Fitting a helical minibinder to a Pedobacter LuxR family regulator

The chemical problem at this site was how to cover a surface where aromatic rings and small aliphatic side chains lie among charged residues and loop backbone. Burying the greasy parts is generally favorable, but burying a polar group without a partner carries a cost. The target was a LuxR family two-component transcriptional regulator from Pedobacter, and the binder was a 66-residue miniprotein.

Target sequence: MRIPHSLTVLIVEDQKLVRDGIRLILAESDFNNILVASNSEEALSIIERNDQIGIIVTDILMPGTDGIELSKAIIRLRPNMKIVVLSMLDDEQQIARSFAAGVKGFLLKTLNPEELIYCLHHVYLGGTYLHADLAMKFFYRIHPAATAGVDPVEISEREADVLALIAQGFTSTEISDKLFLSKRTIEGYRKTLMSKTGSKNTAGLIHYATANYLIRKPD

Starting binder: MPKRKLTPRERRILEYRVMTVVIRYARAVYLLQSASGEEAARLLREIAENRRELEALKEIDRASRQ

Predicted complex (target, then binder):
Amino acid sequence: MRIPHSLTVLIVEDQKLVRDGIRLILAESDFNNILVASNSEEALSIIERNDQIGIIVTDILMPGTDGIELSKAIIRLRPNMKIVVLSMLDDEQQIARSFAAGVKGFLLKTLNPEELIYCLHHVYLGGTYLHADLAMKFFYRIHPAATAGVDPVEISEREADVLALIAQGFTSTEISDKLFLSKRTIEGYRKTLMSKTGSKNTAGLIHYATANYLIRKPD
Amino acid sequence: MPKRKLTPRERRILEYRVMTVVIRYARAVYLLQSASGEEAARLLREIAENRRELEALKEIDRASRQ
């Protein structure tokens, strides 16, 4: 399928060299109409004036702005807008946050030029795209035994309550107050949860619990 | 599980399906952290479906390795 001549790509990037680099990459493609913005306020103004913008490529990290929050604002204005974010980081949380916001593509800023062009075509056609190396990296990181249909651990209802509050970042003292249990009892639950899950620290416990659906909403 | 090599086309299909599952899984896990009630139940079902697909893809990938 060919890109319509009326389709405009908006590039949102504060660094001129990066903006110019993206323009040069797209000059070798079917994307004939390119607008640029150096910040989120300029981007929103351009979007309001230009109905022909069909794809937005935005940096996540810009001075004074969050590209994922910009993406949310754009989608509220234009629910069908195709947004691709660029990131310096291969952070799983930023990837998840981007797609939860309605972003359709996620690329590292060190991307191959051919991958950028491919991503834009794929997203234009209604697909979603994650930088290929990141997709495979995360695929191999998800623990197979936890997903193989063998229940890795059973936890009590009280252990689940404690785990949910640990996942929210509460201290043992705060958890003891919320559940009306002694701090010593909470530390016992933490130790039991780490032992049952084979986790060596709180971050490992939260990761295991998330991957194995052990975290539930506090009452 | 039978082992065989994938054609280049079959490898591309596998990689696309992996991409799709990873995106869906990551999104659902992130959203679950703040969900409740019916939304949480829906997300848990989505996560379970993605786990099953992940298992199937890992078996295909394993079987295709040299």

All structures and outcomes described here were computed, and none was measured.

At the start, the binder's first helix laid Val18 and Val22 against the target's Phe139, Ile23 against Phe99 and the Thr128 to Leu130 loop, and Tyr30 across Ala96, Arg97 and Ala100. Its second helix surrounded Phe139 with Leu54, Leu57, Lys58 and Asp61.

The first round tried E55A, and by the model's reckoning the variant was a stronger binder than the starting design. Neither Glu55 nor its replacement on the second helix held a steady contact with the target. The pose shifted and the binder's Met19 gained packing against the target's Leu130, so the benefit was presumably indirect. E55A was carried forward.

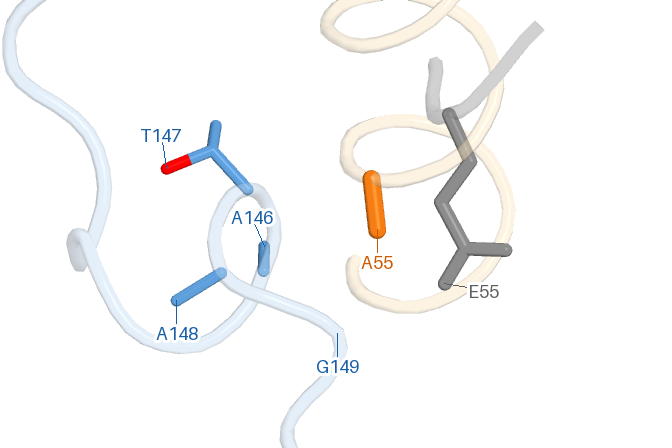
E55A near the target's Ala146 to Gly149, with the old side chain in gray, the new one in orange and target residues in blue. Throughout, dashed lines are the polar contacts of just the one model drawn; the text counts only contacts that most of the models share.

As a result of R62I, predicted affinity decreased. Position 62, late in the second helix, had no lasting contact as either residue, and the binder's Lys58 even gained packing on the target's Tyr140. The contacts did not explain the loss, and Arg62 stayed.

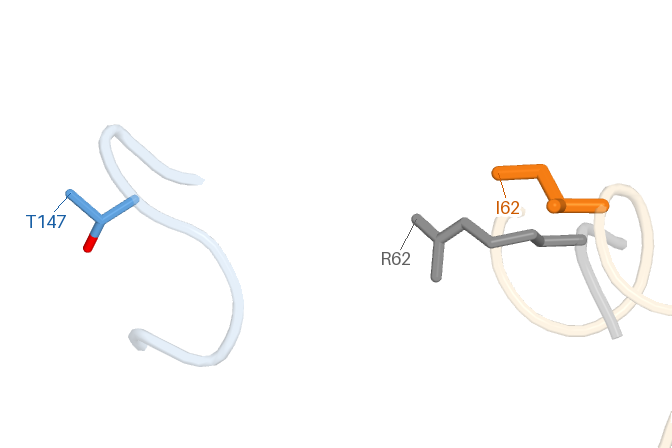
R62I with the target's Thr147.

When introduced into this binder, V22Q severely impaired modelled binding. Val22 had rested on the target's Phe138 and Phe139, whereas the glutamine variant could not be placed with confidence. A longer, polar side chain probably had no way to satisfy its amide against those rings. The mutation was dropped.

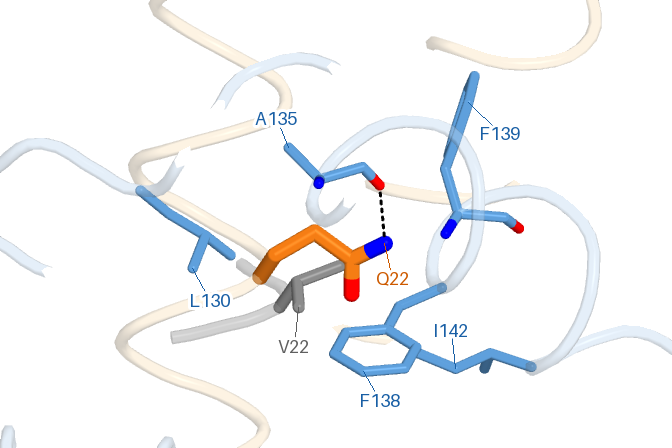
V22Q among the target's Leu130, Ala135, Phe138, Phe139 and Ile142.

The S36Y+G37F+R51M variant was reckoned a far weaker binder than the best design so far, and it too lacked a reliable pose. Ser36 and Gly37, in the loop between the helices, had made no regular contact, while Arg51 had hydrogen bonded to the target's Asn212. Methionine cannot replace that donor, and aromatic residues may have strained the loop, but the effects could not be separated. None was kept.

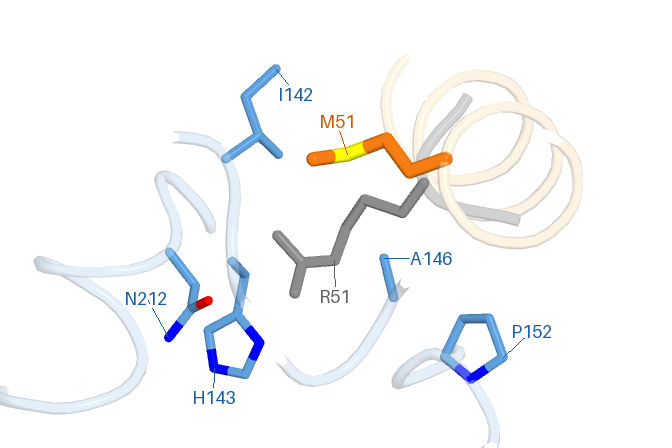
R51M, with the variant laid onto the earlier design's pose, near the target's Ile142, His143, Ala146, Pro152 and Asn212.

With M19Q+T20Q+A26L, all on the first helix, computed affinity increased. Gln19 preserved the methionine's packing on the target's Tyr129, Leu130 and Ala135 and added a hydrogen bond to the Leu130 backbone. Where Thr20 had made no steady contact, Gln20 bonded to both the backbone and side chain of Thr128. Leu26 kept the alanine's contact with Ala96 and extended to Glu92, although the binder's Val22 lost Phe138.

Glutamine plausibly suited this target loop because its methylenes can pack while its amide pairs with available backbone. No one mutation could claim the gain, and all three were carried forward.

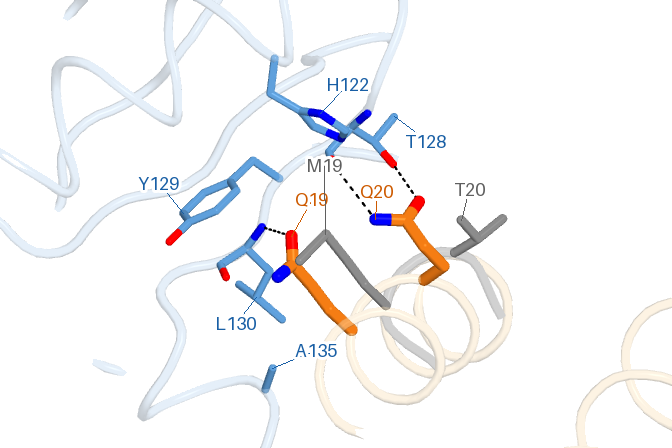
M19Q and T20Q beside the target's His122, Thr128, Tyr129, Leu130 and Ala135.

Introducing R12E had essentially no effect on predicted binding. Neither residue at this first-helix position engaged the target, which probably explained why a charge reversal mattered so little. Arg12 was retained.

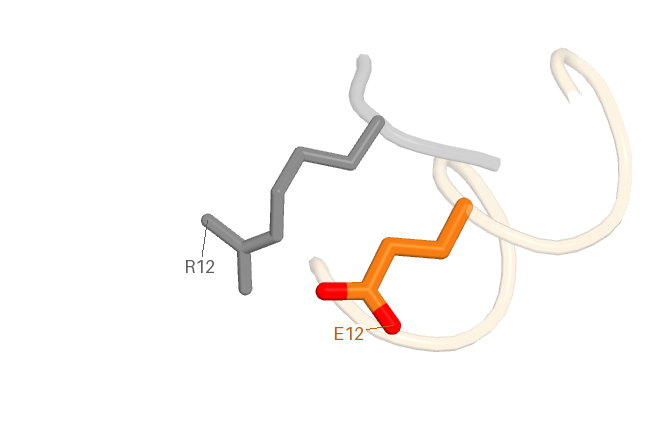
R12E, with no target residue close enough to be drawn.

By the model's reckoning, V22S+Y30R+R51I bound more weakly than the best design so far. Ser22 touched the target's Phe138 in place of Phe139. Arg30 covered the same residues as the tyrosine but brought a positive charge close to the target's Arg97. Ile51 packed on His207 and Thr210, where Arg51 had only grazed Asn212 and nearby residues.

The pose moved, making new contacts that included a hydrogen bond from the binder's Tyr25 to the target's His207, while the binder's Arg27 lost Ala100. Charge repulsion and a polar residue at 22 were both plausible causes, though neither was isolated. The set was discarded.

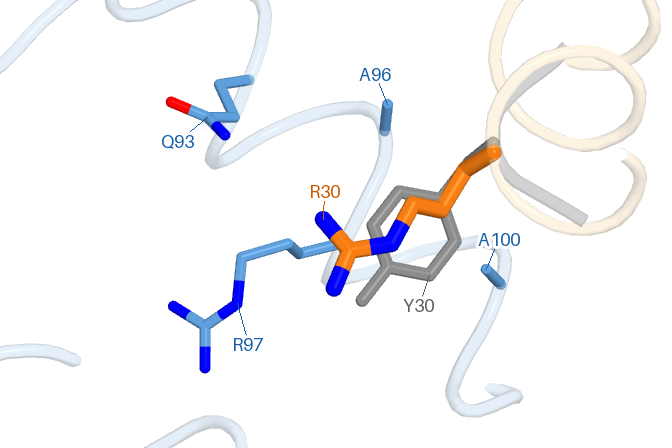
Y30R, with the old binder laid onto the new pose, beside the target's Gln93, Ala96, Arg97 and Ala100.

After R52K, predicted affinity held. The pose shifted, but this second-helix position kept its charge and still had no persistent partner on the target. The lysine was not adopted.

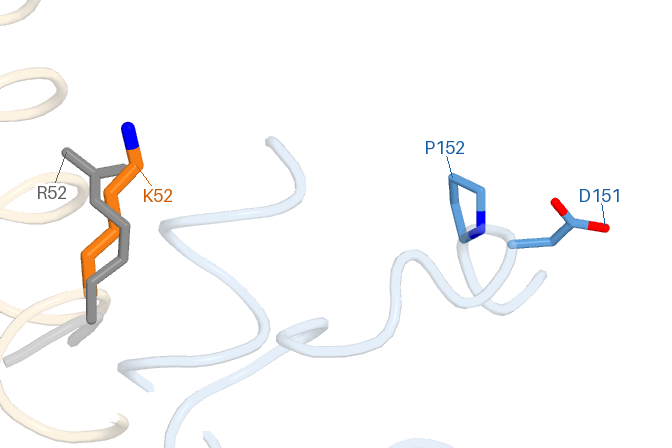
R52K near the target's Asp151 and Pro152.

Placing R52Y in the binder likewise left modelled binding about the same. Unlike the arginine, Tyr52 packed on the target's Ala145. In a shifted pose, the binder's Val22 regained Phe138 and its Arg51 bonded to the backbone of His143 and Pro144. These additions brought no net benefit, and Arg52 remained.

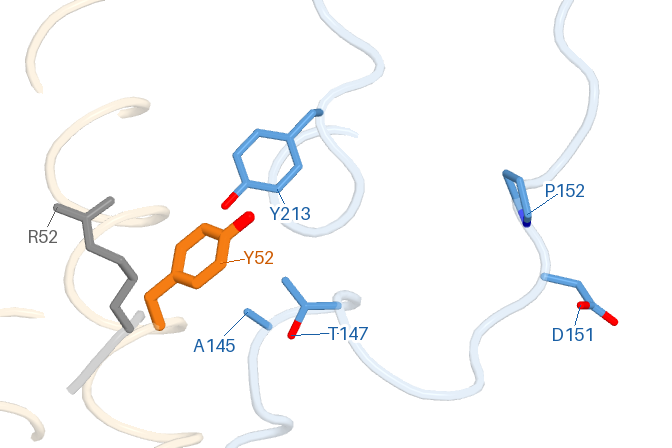
R52Y with the target's Ala145, Thr147, Asp151, Pro152 and Tyr213.

The L44F variant was computed to be about as good a binder as the best design so far. Leu44, on the second helix, had no steady contact, while the phenylalanine reached the target's Leu214 as the pose shifted. That extra hydrophobic contact apparently offered little, and it was not kept.

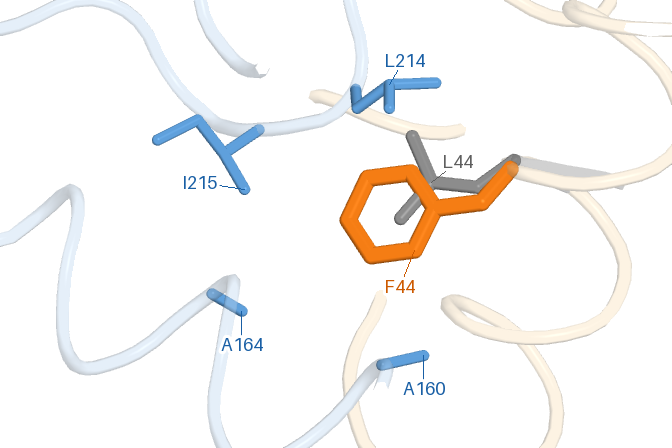
L44F, with the old binder laid onto the new pose, near the target's Ala160, Ala164, Leu214 and Ile215.

With L31N, expected affinity was roughly unchanged. Leu31 had packed on the target's Ala100, which the shorter, polar asparagine only brushed. This first-helix contact therefore seemed dispensable, though the leucine stayed.

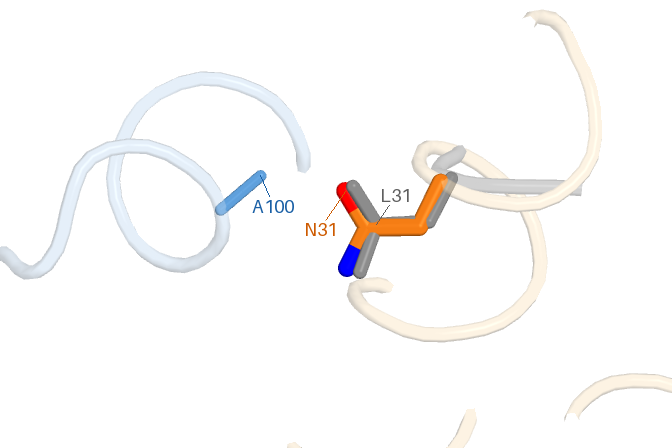
L31N, with the old binder laid onto the new pose, beside the target's Ala100.

When introduced into this binder, L44Q improved predicted binding. Where leucine had found no regular partner, Gln44 hydrogen bonded to the backbone of the target's Tyr213 and Leu214, bonded to Arg216, and packed on Tyr213 and Arg216. Elsewhere in the binder, Tyr25 gained a hydrogen bond to Tyr213, Leu32 packed on the same residue, and Ala40 met Arg216.

An amide can both donate and accept hydrogen bonds, which neither leucine nor phenylalanine can offer from its side chain, and that probably suited this loop. L44Q was carried forward.

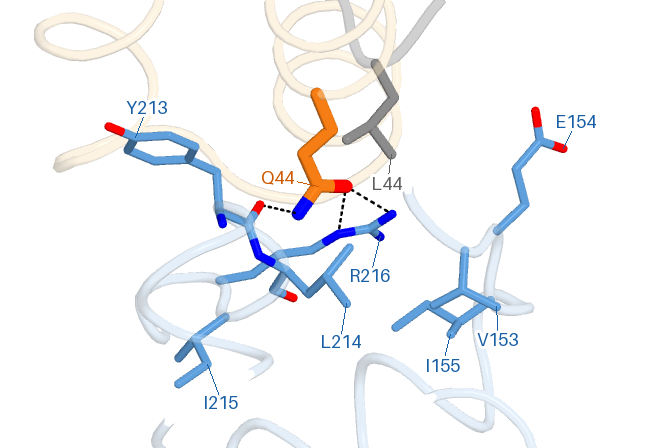
L44Q between the target's Val153 to Ile155 and Tyr213 to Arg216.

The model rated the A48F variant on a par with the best design so far. Ala48, a turn further along the second helix, already packed on the target's Pro152, and the ring added Glu154. A charged neighbor may have been a poor partner for the extra nonpolar surface. Alanine was retained.

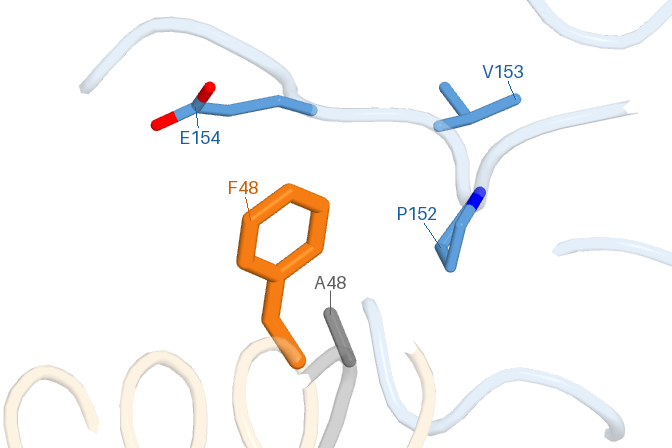
A48F against the target's Pro152, Val153 and Glu154.

Following A40R, computed affinity held. Ala40, early in the second helix, had packed on the target's Arg216, so the new arginine put like charges close together. The binder's Gln44 lost its contacts with Arg216 and its bond to the Tyr213 backbone. Meanwhile, the binder's Gln33 packed on Lys217 and its Gly37 backbone bonded to Glu157, perhaps in compensation. The mutation was left out.

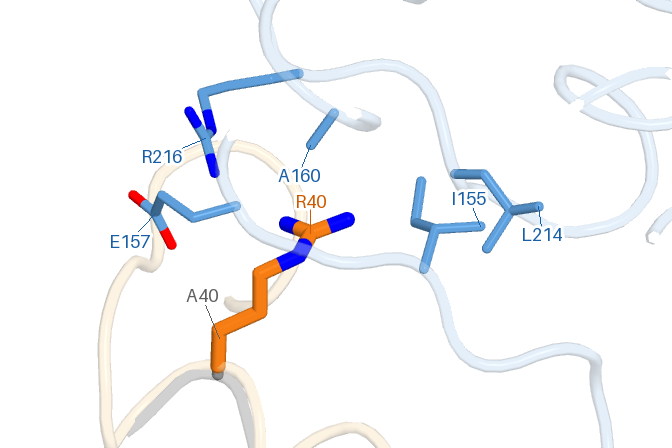
A40R, with the old binder laid onto the new pose, near the target's Ile155, Glu157, Ala160, Leu214 and Arg216.

Introducing S34T made no appreciable difference to predicted binding. Ser34, at the end of the first helix, had only skimmed the target's Lys217, and threonine made no steady contact. Little seemed to be at stake, and serine stayed.

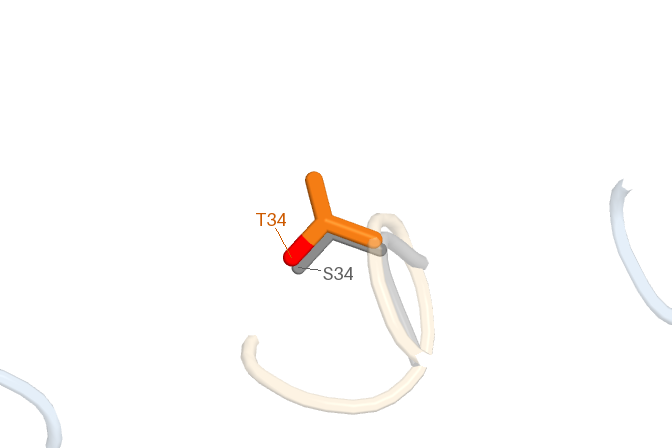
S34T, with no target residue near enough to be shown.

By the model's reckoning, R52Q bound about as well as the best design so far. Arg52 had lain in marginal contact with the target's Asp151, whereas glutamine bonded to the backbone of Val150. Like the other replacements here, it suggested a tolerant, peripheral position, and it was not adopted.

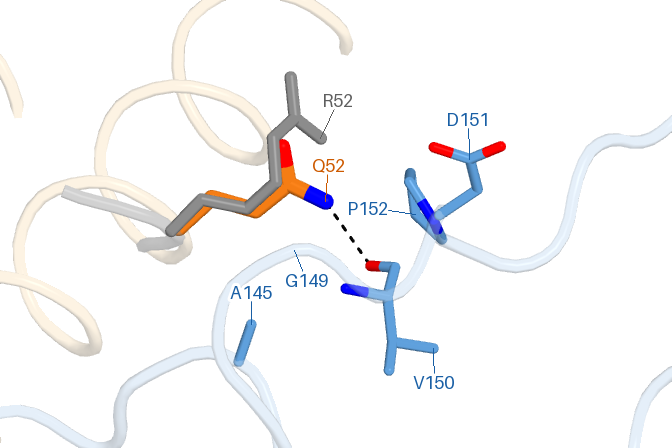
R52Q with the target's Ala145 and Gly149 to Pro152.

The best design overall carried M19Q+T20Q+A26L+L44Q+E55A. It was predicted to bind far better than the starting design, with a confidently modelled interface.

Final binder: MPKRKLTPRERRILEYRVQQVVIRYLRAVYLLQSASGEEAARLQREIAENRRELAALKEIDRASRQ

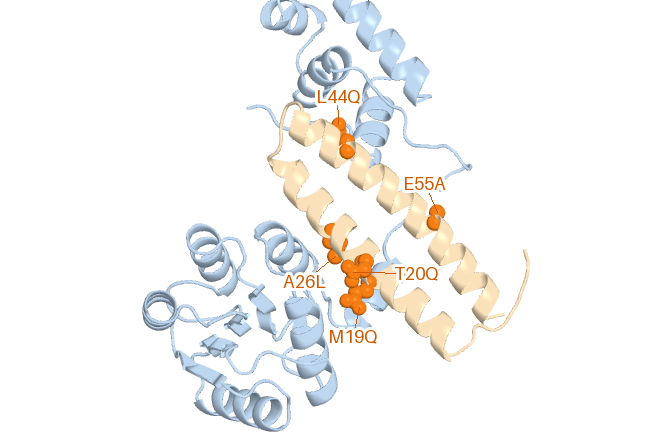
The whole final complex, with the target in pale blue, the binder in pale orange and the side chains that differ from the start as orange spheres.

For this target, the predictions favored a hydrophobic center flanked by hydrogen bonds to loops. The target's Phe139 was enclosed by the binder's Val18, Val22, Leu54 and Leu57, along with Lys58 and Asp61, which also bonded to nearby backbone and Tyr140, respectively. The binder's Ile23, Leu26 and Tyr30 covered the surface around Ala96 and Phe99, and Tyr25 met Tyr213. Of these, position 22 gave the clearest evidence of needing a compact nonpolar side chain.

On the flanks, the models favored glutamine at binder position 44, facing the target's Tyr213 to Arg216, and at 19 and 20, facing Thr128 to Leu130, though that pair was tested only together with Leu26. They also preferred alanine to glutamate at 55 and arginine to isoleucine at 62, for reasons the contacts left unclear.

The predictions argued against a polar residue at 22. More tentatively, since these came in combinations, they discouraged aromatic residues at 36 and 37, a nonpolar replacement for Arg51, and a positive charge facing the target's Arg97. Larger rings at 44, 48 and 52 added contacts without raising predicted affinity.